Engineer: The target is a DUF2642 domain-containing protein from Aneurinibacillus.

Target sequence: MMQYDKYIGKMIQLTYSDLDGELVCVVGHILYTLKNRAFVFETAEEGRQLIVYNRHVLDIKEVSTPPAFTAPEIAPDNFA

Starting minibinder: PSEEEMEEKFERLYESLKEKIKQAKSYDEIAQILIERLPLPIDVDQLVEALKDLDFDKDDIYDIMKTMIRYELMQEFKQ

A model of the two together, with the target as the first chain:
């Protein structure tokens, strides 16, 4: 059940079976999980949020993104 | 935005949503509040079905709401 946690924050290609049994392939990222049984996924193209159940996932592939080799000038995040 | 500014906005939104959700009597009402107030770009029927299927109670709603708020605040600051 931890395989999806490693994808949080990463751009992925998700393939899942919808309620009609059709294969759906979308690119985006997992935002957060729902009771370890589903997750909320935001599409990269339109920014829609989908709820996908873990048991319906057929494949996940990490999508390569260009490296941001220029160091960002962002203040440290100390919310913890 | 500063950490203090983000935290203050989080607390205001969280408390406002929590008050509205305490009065809600159905998953339909809860989903509508979340979608309208955050907002969430998610289909209301899909959210309602998930809350029902996963048997969310109000404590569960309050917990996931924190994550929803953090994400939406970060999106607003990014423009």

Analyst: All structures and outcomes here are computed predictions, not measurements.

Engineer: Would you expect P41->K to help this binder engage the target?

Analyst: No, predicted engagement seems unaffected, so the baseline stays. In this binder loop, both proline and lysine rest against target Q49 and form a backbone-to-backbone hydrogen bond with it. That bond needs no particular side chain, which may explain the tolerance.

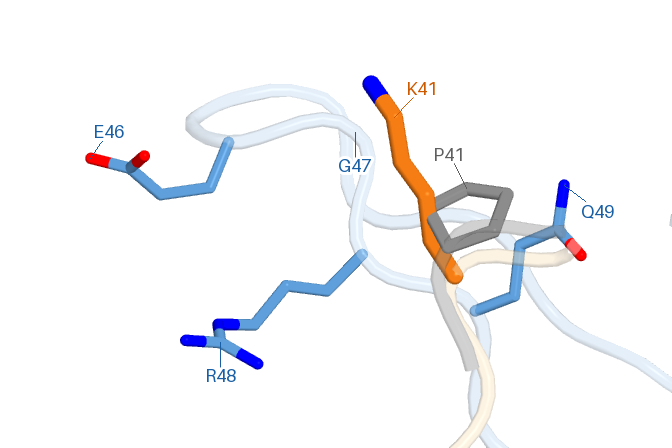
P41->K beside target E46, G47, R48 and Q49, with the old side chain gray, the new one orange and target residues blue. Dashes in these pictures mark polar contacts in a single prediction; some don't hold up in repeat predictions, and the text doesn't count them.

Engineer: Any binding penalty from E3->K?

Analyst: None predicted, and no bonus either, so it isn't kept. Position 3 lies in the binder's first helix, where neither side chain makes steady contact with the target.

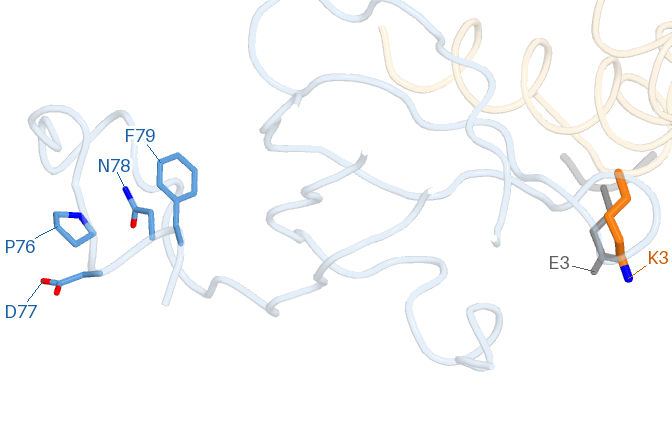
E3->K with target P76, D77, N78 and F79.

Engineer: Does binding survive M68->F intact?

Analyst: No, predicted binding weakens sharply. Binder M68, in helix 4, lies against target Y32, and with phenylalanine there is no reliable bound arrangement. A flexible methionine may fit against that tyrosine in a way a rigid ring cannot.

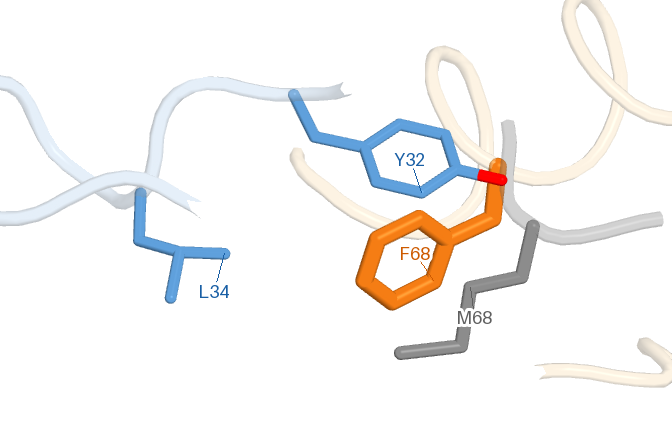
M68->F with target Y32 and L34.

Engineer: Evaluate how P1->S affects this binder compared with the baseline.

Analyst: It is predicted to underperform. Neither residue at the binder's N-terminus steadily touches the target. Elsewhere, binder P41 loses its backbone bond to target Q49 and binder L54 leaves target L34, but the contacts don't explain why this distant replacement matters.

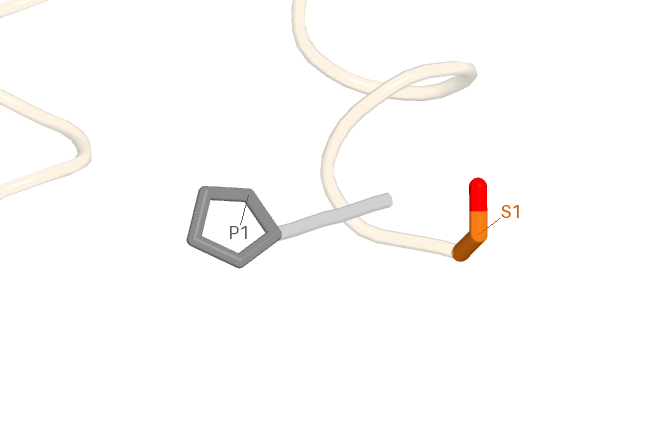
P1->S with the old binder laid onto the new pose and no target residue near enough to draw.

Engineer: Is L40->F/P41->I/Y71->K worth synthesizing if my goal is tighter binding?

Analyst: No, it is predicted to bind far worse, with no dependable placement. In the baseline, binder loop residue L40 grazes target Q49, which its neighbor P41 hydrogen-bonds. Binder Y71, in helix 4, meets target L31 and hydrogen-bonds target E42. Losing that ring could be costly, but the three replacements can't be separated.

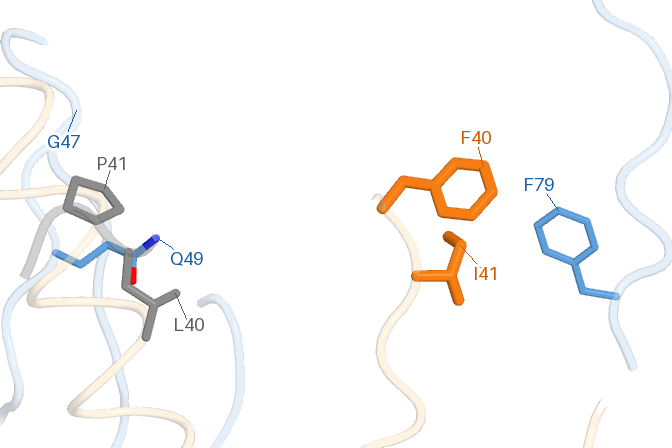
P41->I and L40->F laid onto the baseline pose, with target G47, Q49 and F79.

Engineer: True or false: I42->E/D55->N/E72->D would outperform the baseline in binding the target.

Analyst: False, it is expected to underperform badly, and its pose is uncertain. Binder loop residue I42 normally covers target Q49 and I51, binder D55 has a backbone hydrogen bond with target K35, and binder E72 only brushes target Q49. A charge against the nonpolar target I51 is one plausible cause.

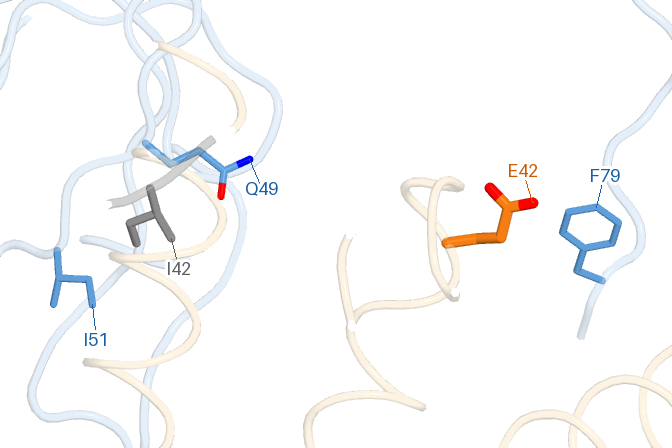
I42->E laid onto the baseline pose, with target Q49, I51 and F79.

Engineer: Would you expect I64->L to help engagement?

Analyst: No, modelled engagement is about the same, and isoleucine stays. Binder I64, in helix 4, touches target Y32 and L34, while leucine keeps only the latter. A similar nonpolar side chain apparently suffices.

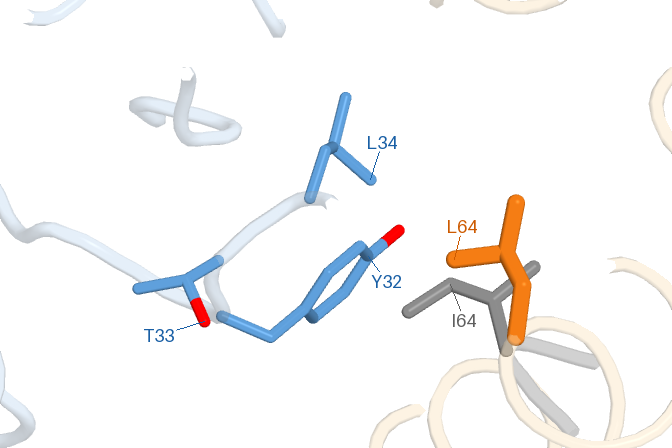
I64->L with target Y32, T33 and L34.

Engineer: Any binding penalty from Q46->V/L47->M/I64->M?

Analyst: Yes, a predicted penalty. Binder Q46, in helix 3, lies on target L50 and I51 and hydrogen-bonds the latter's backbone. Valine still touches target I51, but its side chain cannot make that bond. Binder M47 keeps target I51, and binder M64 keeps target L34 but not Y32. The lost bond is a reasonable suspect, though it isn't isolated.

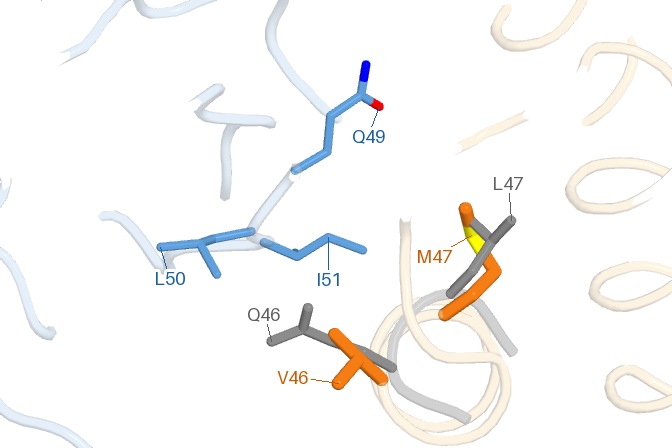
Q46->V and L47->M with target Q49, L50 and I51.

Engineer: Does binding survive D55->E/D60->Y/T67->V intact?

Analyst: No, it is predicted to weaken greatly, leaving no trustworthy pose. Binder D55 and D60 both engage target K35, and binder T67 sits against target Y32. Tyrosine cannot reproduce the salt bridge that D60 makes from helix 4, although the other replacements may contribute.

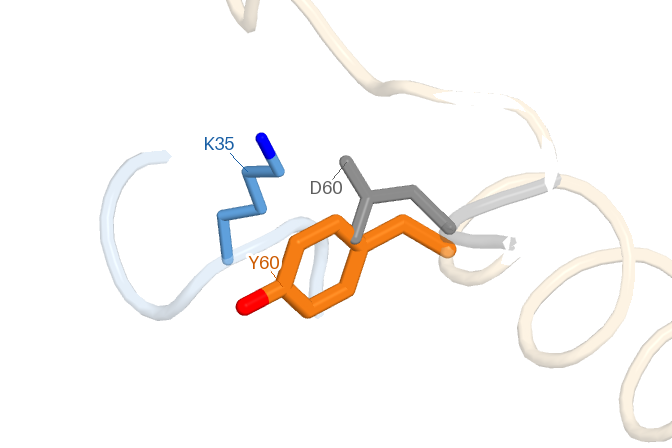
D60->Y laid onto the baseline pose, with target K35.

Engineer: Evaluate M6->W against the baseline.

Analyst: It is predicted to match the baseline and isn't carried forward. Even the larger tryptophan finds no lasting target contact from this spot in binder helix 1.

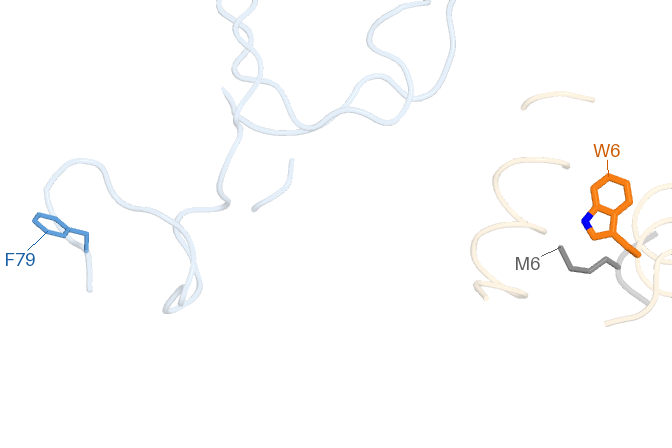
M6->W with target F79.

Engineer: Is E3->L/M6->G/L54->K worth synthesizing for tighter binding?

Analyst: No, expected binding is far worse, and no convincing complex emerges. Binder E3 and M6 have no steady target partners, but L54, in binder helix 3, nestles among target L34, R37 and Y53. Lysine there could repel the arginine, while glycine could separately destabilize helix 1.

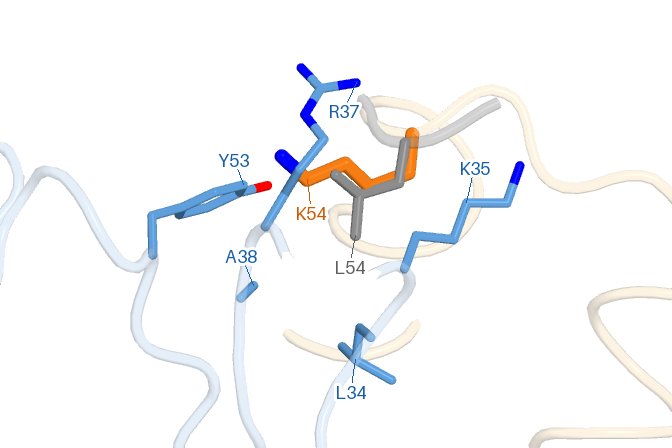
L54->K laid onto the baseline pose, with target L34, K35, R37, A38 and Y53.

Engineer: True or false: I42->F would outperform the baseline.

Analyst: False, it is predicted to underperform. Phenylalanine retains target Q49 and I51 and adds V40, but the binder shifts and its Q46 loses the hydrogen bond to the target backbone. The ring may be too bulky for this loop position, despite reaching more of the target.

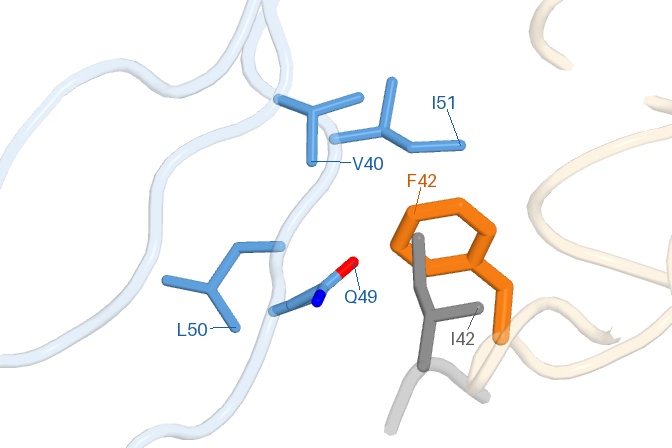
I42->F with target V40, Q49, L50 and I51.

Engineer: Would you expect L54->E to help engagement?

Analyst: No, the prediction is that it hinders engagement. Glutamate forms salt bridges with target R37 and R55 but gives up leucine's contacts with target L34 and Y53, and the binder moves. Nonpolar coverage here seems to be worth more than pairing charges.

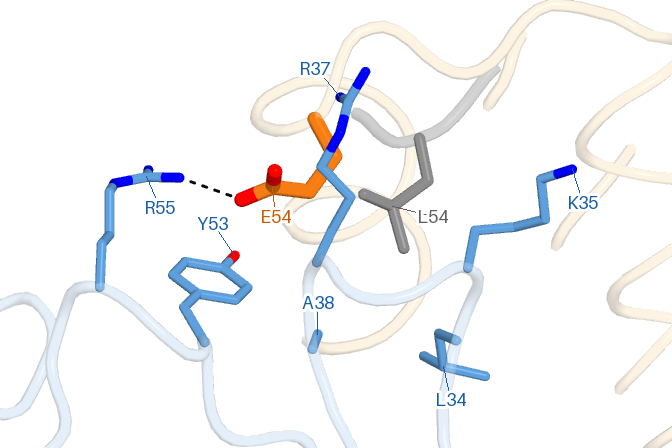
L54->E with target L34, K35, R37, A38, Y53 and R55.

Engineer: Any binding penalty from P41->Q/Q46->Y/F56->N?

Analyst: Yes, a large predicted penalty. Binder Q41 still holds target Q49, but binder Y46 loses glutamine's hydrogen bond and hardly reaches target I51. Binder loop residue F56 covers target L34 and K35, whereas asparagine merely skims target R37. Two separate patches deteriorate together, so neither can take sole blame.

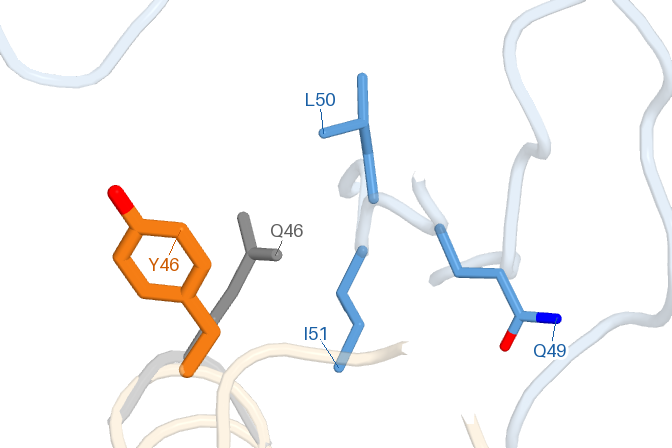
Q46->Y with target Q49, L50 and I51.

Engineer: Does binding survive D53->R/F56->K/D60->N intact?

Analyst: No, computed binding is much weaker, with no settled pose. The replacements remove binder D53, which hydrogen-bonds target Y53, along with the ring and the acid that flank target K35. They also make this face more positive, which probably suits target K35 and R37 poorly.

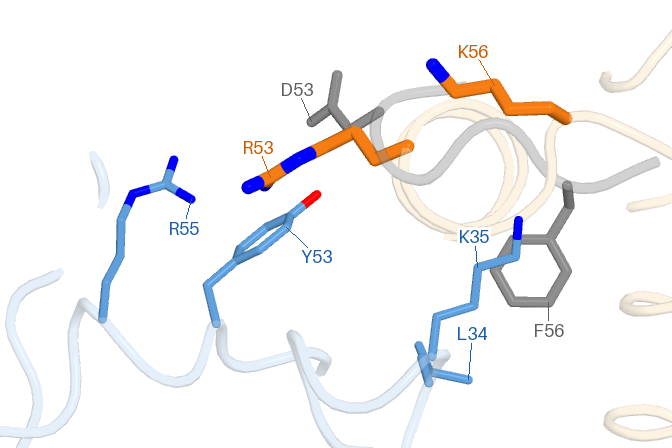
D53->R and F56->K laid onto the baseline pose, with target L34, K35, Y53 and R55.

Engineer: Evaluate how E3->D compares with the baseline.

Analyst: The two are predicted to match, so the baseline stands. This shortens an acidic side chain in binder helix 1, which has no steady target contact before or after.

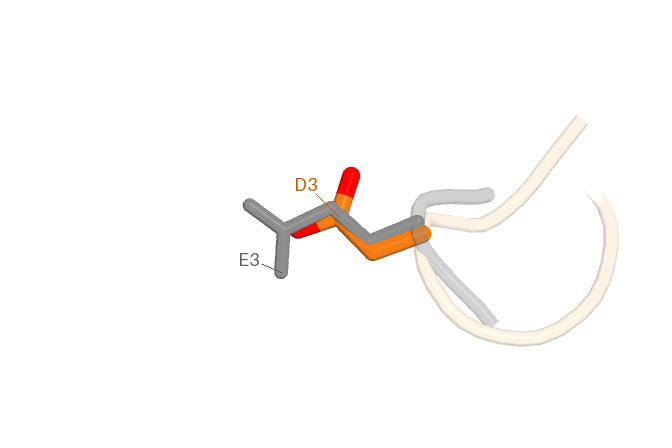
E3->D with the old binder laid onto the new pose and no target residue near enough to draw.

Engineer: Is E49->Q worth synthesizing if I want tighter binding?

Analyst: Yes, likely worth it: predicted binding improves, and this becomes the baseline. In binder helix 3, glutamate grazes target Y53, and neutral glutamine only brushes target L19 and Y53. The pose shifts, bringing binder I42, A50 and D63 against target V40, Y53 and K35 respectively, while binder P41 loses its backbone bond and binder L54 leaves target L34. The benefit may come from this resettling, since glutamine's own contacts explain little.

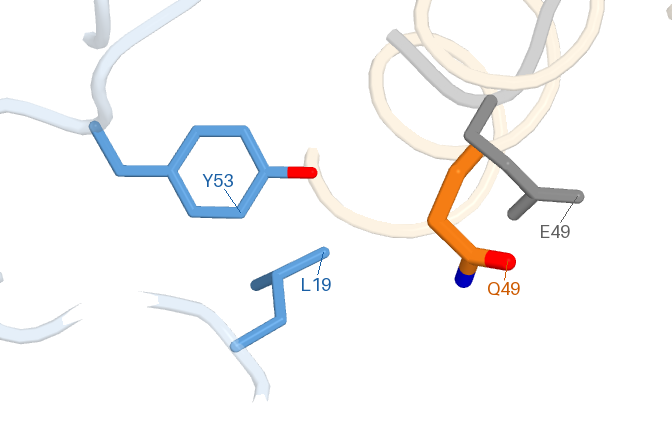
E49->Q with target L19 and Y53.

Engineer: True or false: Q46->E/Q49->M/F56->T would outperform this baseline.

Analyst: False, it is predicted to fall far behind and cannot be placed reliably. Glutamate lacks the amide that lets binder Q46 donate a hydrogen bond to the target backbone, and threonine offers target L34 and K35 much less surface than binder F56. The lightly touching binder Q49 goes too, so the individual costs are unknown.

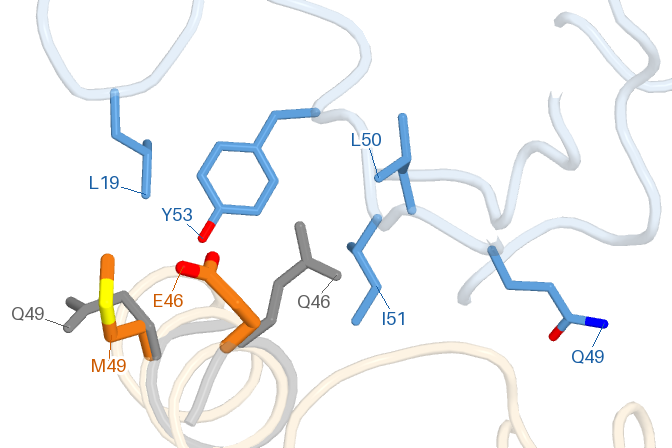
Q46->E and Q49->M laid onto the baseline pose, with target L19, Q49, L50, I51 and Y53.

Engineer: Would you expect A50->F/L54->F/Y71->H to help engagement?

Analyst: Yes, it is predicted to help, and all three are kept. In helix 3, binder A50 touches target I51 and Y53, while phenylalanine also reaches target L34 and A38. Binder F54 adds target Y53 to leucine's contact with R37, and binder H71 stays on target L31 and Y32, as tyrosine does in the baseline. Binder F56 and I64 let go of target L34. The two new phenyl rings plausibly cover the target's nonpolar strand surface better, though no replacement is isolated.

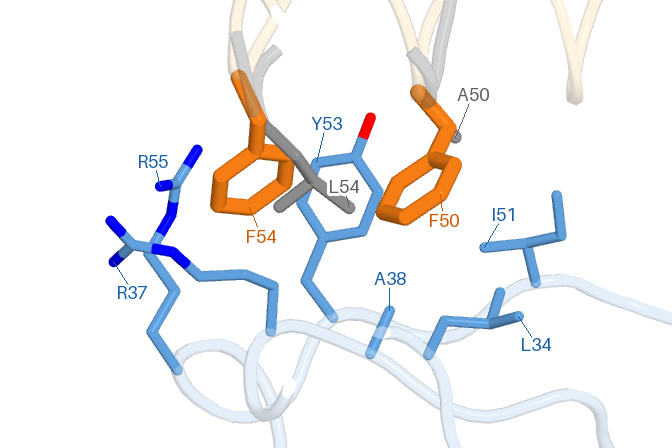
A50->F and L54->F with target L34, R37, A38, I51, Y53 and R55.

Engineer: Which design is best overall?

Analyst: The one carrying E49->Q/A50->F/L54->F/Y71->H. It is predicted to bind far better than the start, with a confidently modelled interface.

Its sequence: PSEEEMEEKFERLYESLKEKIKQAKSYDEIAQILIERLPLPIDVDQLVQFLKDFDFDKDDIYDIMKTMIRHELMQEFKQ

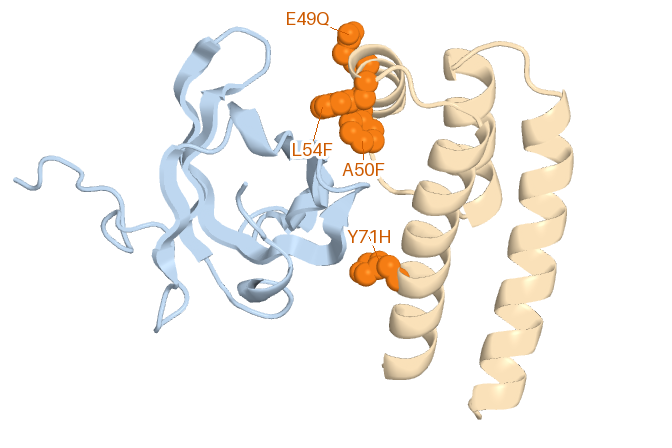
The whole final complex, with the target pale blue, the binder pale orange and side chains that differ from the start as orange spheres.

Engineer: What does this target want from a binder?

Analyst: The predictions favor nonpolar coverage of its strands. Binder I42 and L47 sit on target I51, and binder F50 and F54, favored as part of a set, span target L34, R37, A38, I51 and Y53. Binder T67, a flexible M68 and a ring at 71 cover target Y32.

Around that surface they favor specific polar partners: binder Q46 for the backbone of target I51, binder D53 for target Y53, and the binder's acidic D60 and D63, alongside F56, for target K35. Much of that evidence comes from combined replacements. Binder position 49 does better with glutamine than glutamate.

The predictions argue against phenylalanine at binder 42 or 68, a charge at 54, serine at 1, and stripping the aromatic and acidic side chains around target K35. Lysine at binder 41, leucine at 64 and the single replacements at 3 and 6 appear tolerated but bring no expected gain.